The target is a DUF1934 domain-containing protein from Limosilactobacillus.

Target sequence: MTVHLTTSMTMGSETEHFEFTESGQLIRLNGGQVYLRYLEHQDNQETTVQFRLDEDRVQLDRRGPRQTRLVFEAGSETMTRYQTEYGIIHLGVETRQLIKKVEFTNHTGSLQATYRLKNQGQVLGTYRIQLQFAP

Starting binder: MARPPFFPTDRHLLRAFVNFLASISEDPGGFEYSKKELREIAEALLKETRDSDTEFNFFYLARLFFRFIREERRRRR

Predicted starting complex, target first:
């Protein structure tokens, strides 16, 4: 199936938009856990990206030389570590909006996440993920 | 094909740090820097910390920034 992903980053008055399309898989386990998985292509490398779509949270994992994880949980701030050119940064993830819909019979659905990334309480920017998937 | 940015890029980190420095540098006693000057000093600072296991921490880096400002101003005079 096809995964369409739009992201944006806003810092001050400036916003950047990114658009991405890949083949992906929608997976449901016996316990009702839902995963969306796709391969990310960059510089002749492939990285597995996985969204776990829980009732009240979404977990984004990227598998590669360094595994990274973002947890979106409405009404909460979660924490993650991220390697940058300037060193390791501890990021607070403040989820402002989290909306998801999954239609298994149609193999369609969507995810919207709006979140702020922070370091030591200082906001680095506002981020938005819009993801849509369909056959 | 560009990677979707779920995390800050290095450029966004520099910009966020510059914005942070501007927000705390309301010092009527001495330092008015252009946005370009702040960016140049901030980049020099971030490159200095790049070779260590030093954590990216806005408050720690801000202390280094003010030390650098004092030294850079002296050279410019």

All structures and binding outcomes described here are computed predictions, not measurements.

The first mutant, F56L, brings a predicted gain and becomes the working design. In a binder loop, Phe56 rests against the target's Tyr86 and Ile89 and forms a backbone hydrogen bond with Ile88. Leucine keeps that bond and the Ile89 contact but leaves Tyr86. A smaller hydrophobic side chain may fit more easily, though the contacts, some of which disappear elsewhere, do not explain the gain.

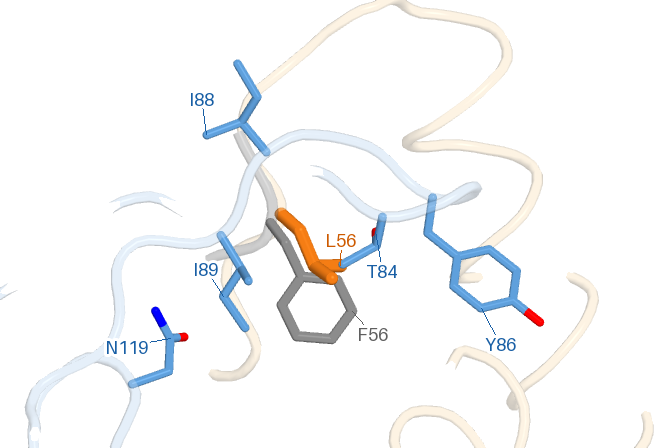
F56L near target Tyr86, Ile88 and Ile89, with the old side chain gray, the new one orange and target residues blue. These views use one predicted model apiece and draw its polar contacts as dashes; the description keeps to bonds found in a majority of the models.

Combining L13Q, L56A and F58M causes a large predicted loss, and the binder can no longer be placed reliably. Its Leu13 normally touches target Thr84 and Tyr86, Leu56 touches Ile89, and Phe58 touches Leu124. Weakening these hydrophobic contacts together is a plausible cause, but no single change can be blamed.

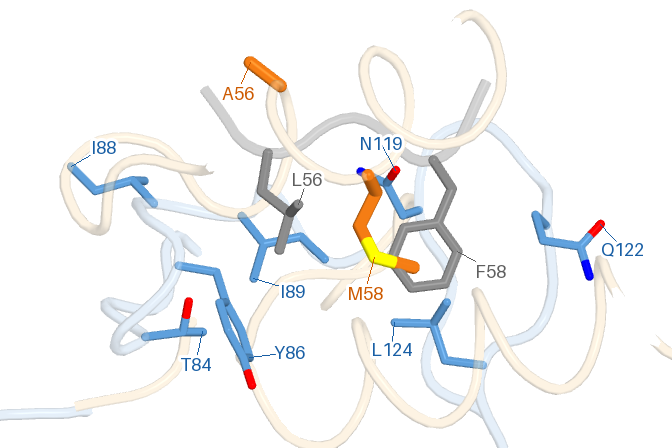
L56A and F58M laid onto the earlier pose, near target Tyr86, Ile89 and Leu124.

L13Y with E55H also gives a large predicted loss and an uncertain binding mode. Tyrosine may be too bulky or polar for the space by target Thr84 and Tyr86, while histidine may not reproduce the hydrogen bond from the binder's Glu55 to target His90.

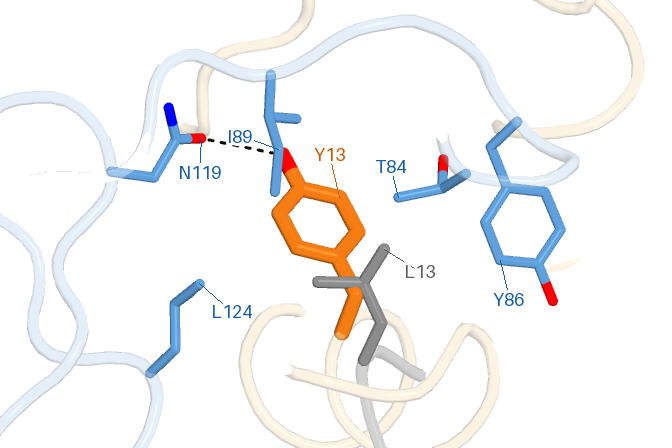
L13Y near target Thr84, Tyr86 and Ile89.

K35R leaves predicted binding essentially unchanged and is not kept. Neither lysine nor arginine holds a steady contact with the target from this spot in the binder's second helix, and the charge stays the same.

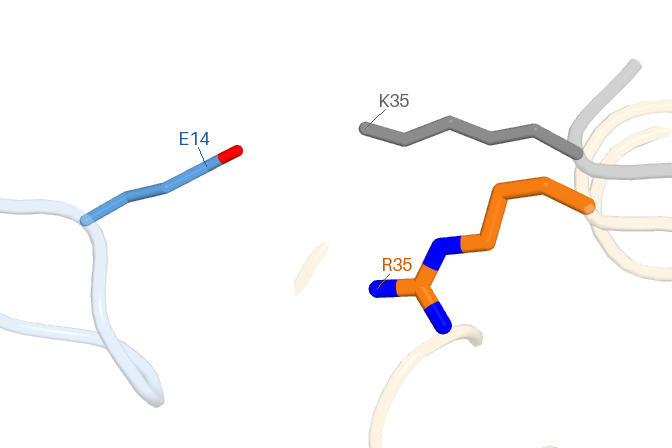
K35R with target Glu14.

A predicted gain follows from F7L and A16I, and both enter the working design. In the binder's opening loop, Leu7 retains phenylalanine's contacts with target Thr68, Leu70 and Tyr82, and trades Leu91 for Leu117. On the first helix, Ile16 reaches target Met11 as well as the Leu124 that alanine touched. Both changes suit these largely nonpolar surfaces, and either could be responsible.

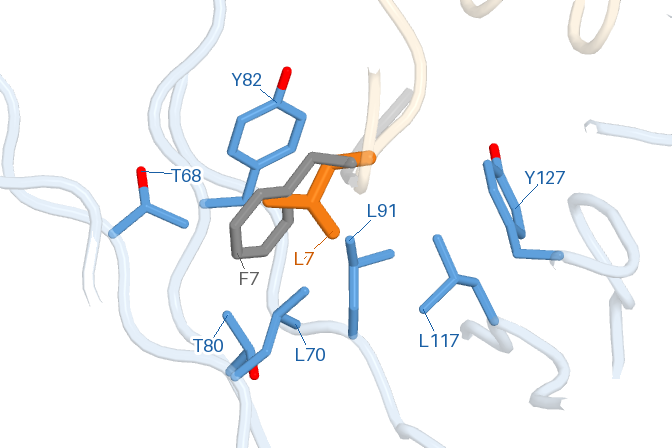
F7L among target Thr68, Leu70, Tyr82, Leu91 and Leu117.

Together, F20T and N57S produce a large predicted loss. The binder's Phe20 lies against target Gln122, and its Asn57 against Gln120. Each smaller replacement hydrogen-bonds to the same glutamine instead. These exposed bonds compete with water and may not repay the lost packing.

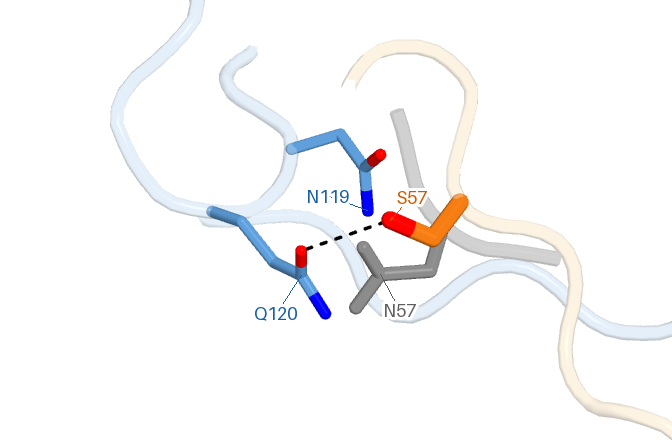
N57S beside target Asn119 and Gln120.

L46Y alone results in a large predicted loss. From the binder's second helix, both leucine and tyrosine touch target Tyr86, while the binder's Phe58 loses its packing against Asn119. The larger ring may disturb the helices, but the contacts hardly account for so steep a drop.

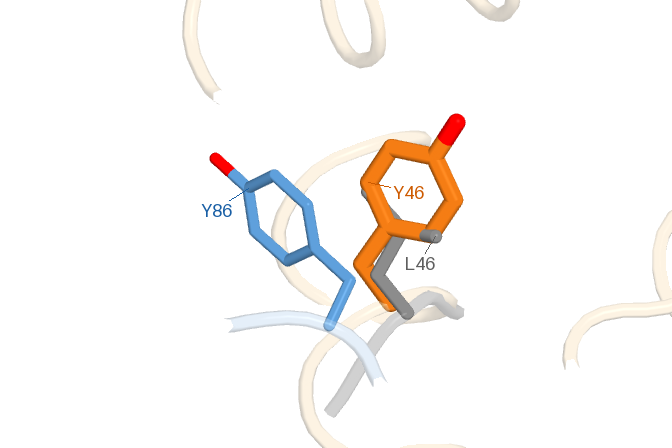
L46Y beside target Tyr86.

The mutant carrying M1R, L7Q and R50K suffers a large predicted loss. Binder Arg1 gains a salt bridge to target Glu22, and Lys50 replaces arginine's hydrogen bond to the Glu85 backbone with a salt bridge to its side chain. Gln7 hydrogen-bonds to target Thr68 and still touches Tyr82, but gives up Leu70 and Leu117. Placing an amide in that hydrophobic patch probably costs more than the new charge pairs return.

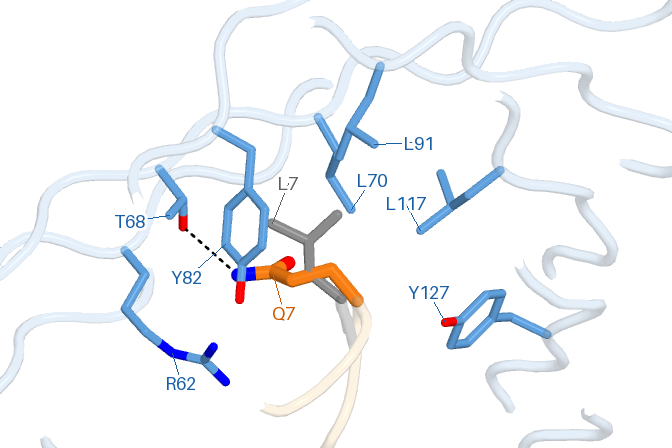
L7Q among target Thr68, Leu70, Tyr82 and Leu117.

With M1W, L13D and F58Q, the predicted loss is large and no dependable pose emerges. The binder's Met1 only grazes target Gln42, so the other positions are likelier causes. Aspartate puts a charge where leucine met target Thr84 and Tyr86, and glutamine removes the ring that lay against Asn119, Gln122 and Leu124.

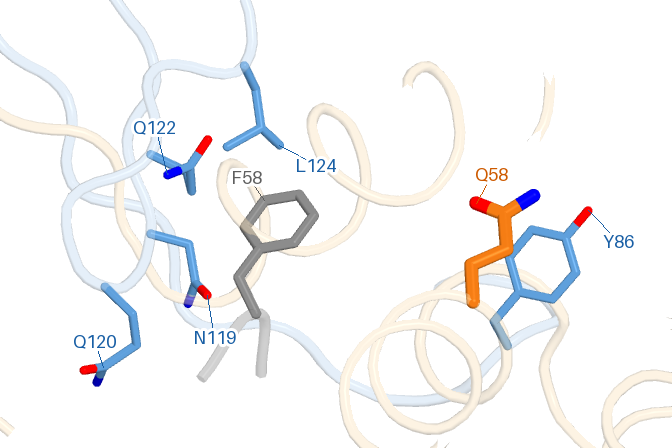
F58Q laid onto the earlier pose, near target Asn119, Gln122 and Leu124.

P4L, P28L and L46I together make no appreciable predicted difference and are set aside. Binder Leu4 brushes target Met9, Arg62 and Tyr82, where proline had no steady partner, and position 28 still makes no lasting contact. Ile46 preserves the contact with target Tyr86, suggesting that a side chain of leucine's size is tolerated there.

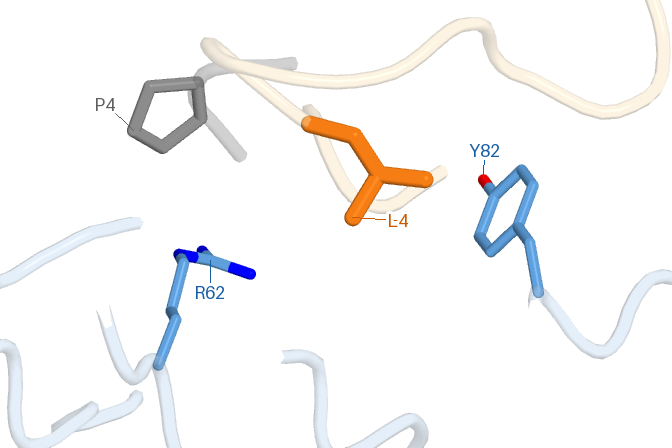
P4L near target Arg62 and Tyr82, with the old binder laid onto the new pose.

M1S, P4H and H12N yield a predicted gain, and all are carried forward. Unlike proline, the binder's His4 settles against target Arg62 and hydrogen-bonds to Thr68, and neighboring Pro5 now meets Arg62 too. Binder Asn12 keeps histidine's contact with target Met11 and its hydrogen bond to Glu16 but loses Met9, while Ser1 only skims Asp43. Firmer anchoring of the opening loop is a likely explanation, although His4 is not tested alone.

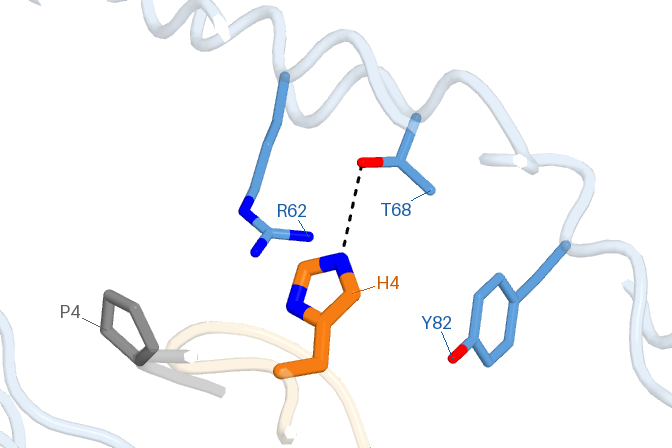
P4H near target Arg62, Thr68 and Tyr82, with the old binder laid onto the new pose.

F6Q, R15T and E55K lead to a large predicted loss, leaving the binder's position unresolved. Its Phe6 fills a pocket formed by target Leu5, Thr7, Phe51, Leu60, Arg62 and Ile129, a mostly hydrophobic setting that should suit glutamine poorly. The other changes remove Arg15's salt bridge to target Glu14 and reverse the charge facing His90, so they may contribute as well.

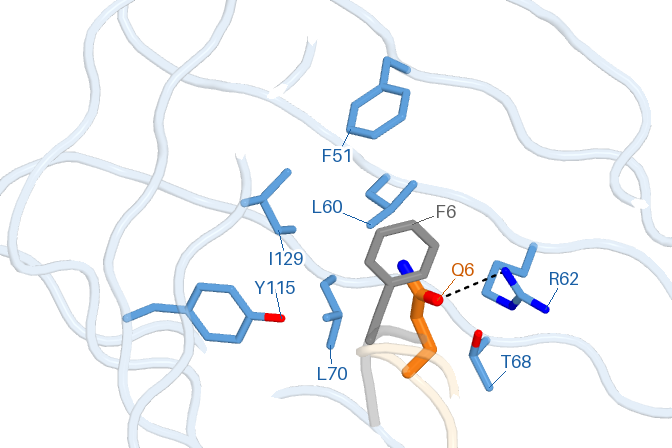
F6Q among target Phe51, Leu60, Arg62 and Ile129.

The mutant with S23R, E43R and F59S shows a predicted gain and becomes the working design. Binder Arg23 reaches target Gln122 with a hydrogen bond that serine did not make. Ser59 stays against target Gln120, as phenylalanine did, and adds a hydrogen bond. Position 43 has no steady target contact before or after. Binder Asp10 also regains its contact with target Tyr86, now with a backbone hydrogen bond. Here, added polar bonds may help because the Phe20 and Phe58 rings remain in place.

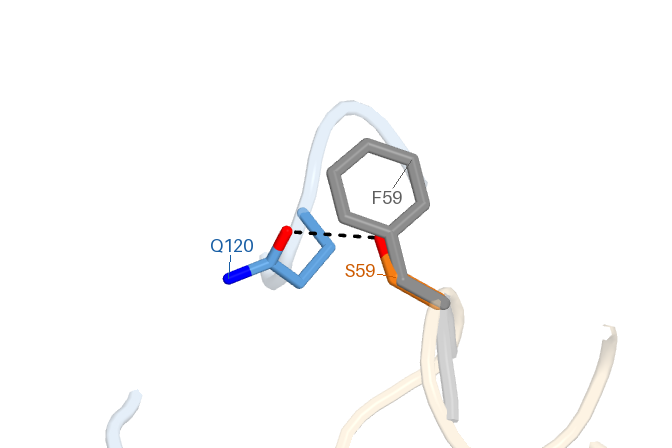
F59S beside target Gln120.

For V18A, R50K and F58H, the result is a large predicted loss. Binder His58 only grazes target Tyr86, abandoning phenylalanine's backbone hydrogen bond to Asn119 and its contacts with Gln122 and Leu124. Lys50 loses arginine's contact with target Tyr86, while position 18 stays off the interface. Losing Phe58's contacts seems the likeliest cause, though it is not isolated.

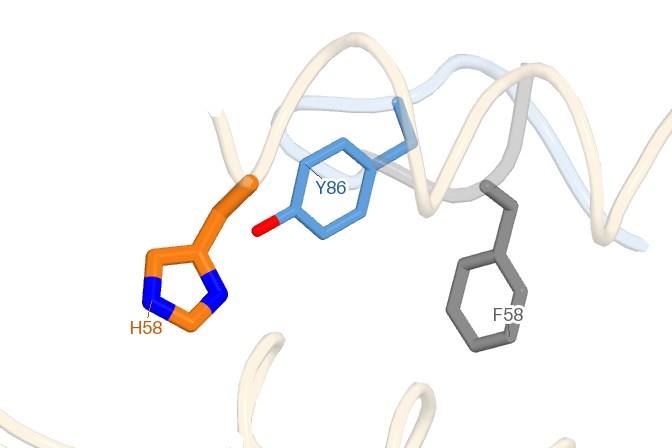
F58H near target Tyr86, with the old binder laid onto the new pose.

L14A gives a predicted loss. The binder's Leu14 only brushes target Tyr86, whereas alanine sits against it, and binder Leu13 and Phe17 newly reach Ile89. However, binder Asp10 loses its hold on Tyr86, and Arg23 its bond to Gln122. The smaller side chain may let the first helix shift at the expense of those contacts.

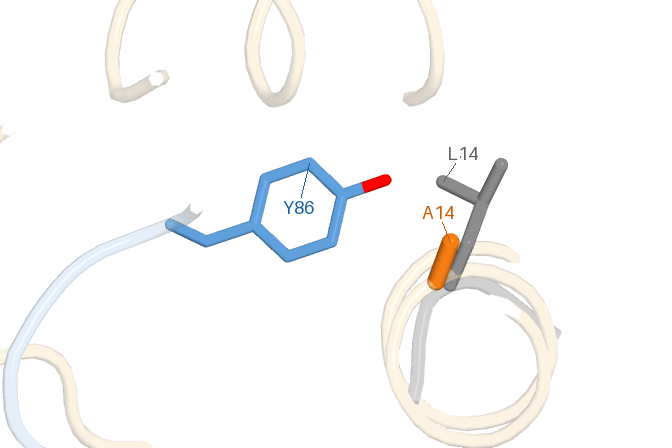
L14A beside target Tyr86.

G30V incurs a large predicted loss. Neither residue has a steady target contact in this binder loop, yet binder Pro8 no longer packs against target Tyr82, and Asp10 leaves Tyr86. Glycine may permit a turn that branched valine strains, which would affect the interface indirectly.

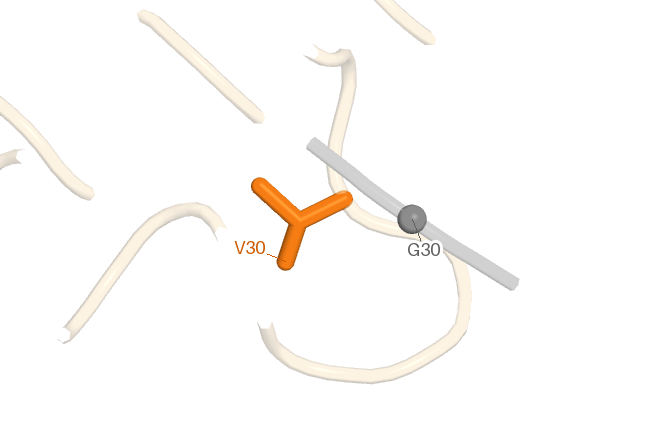
G30V, with no target residue close enough to be drawn.

The best design is the working design completed by S23R, E43R and F59S. It also carries M1S, P4H, F7L, H12N, A16I and F56L, and shows a large predicted gain over the start, with a confidently modelled interface.

Final binder: SARHPFLPTDRNLLRIFVNFLARISEDPGGFEYSKKELREIARALLKETRDSDTELNFSYLARLFFRFIREERRRRR

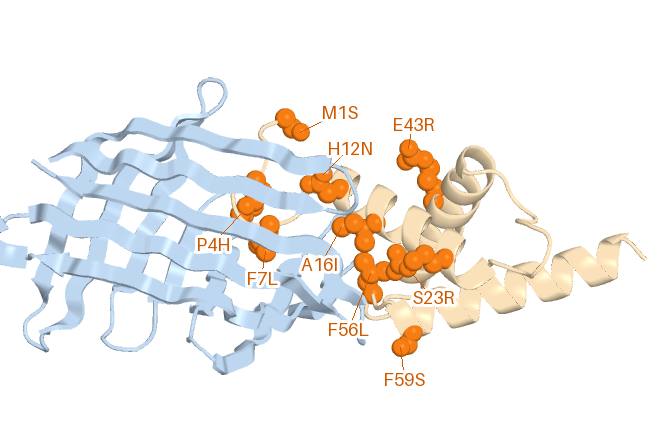
The final complex, with the target pale blue, the binder pale orange and side chains that differ from the start as orange spheres.

The predictions favor a binder that covers the target's nonpolar patches with well-sized hydrophobic side chains. The binder's opening loop places Phe6 in the pocket by target Phe51, Leu60 and Ile129, and Leu7 against Leu70, Tyr82 and Leu117. Binder Leu13 and a leucine-sized residue at 46 meet target Tyr86, while Ile16 spans Met11 and Leu124. Binder Leu56 and Phe58 combine packing with backbone hydrogen bonds to target Ile88 and Asn119, and Phe20 covers Gln122.

Polar side chains are favored around these patches: binder His4 toward target Thr68, Asn12 toward Glu16, Arg15 toward Glu14, Arg23 toward Gln122, Glu55 toward His90 and Ser59 toward Gln120.

The predictions argue against polar replacements at binder positions 6, 7, 13, 20 and 58, although each was tried only alongside other changes. The evidence is more direct against tyrosine at 46, alanine at 14 and valine in place of Gly30.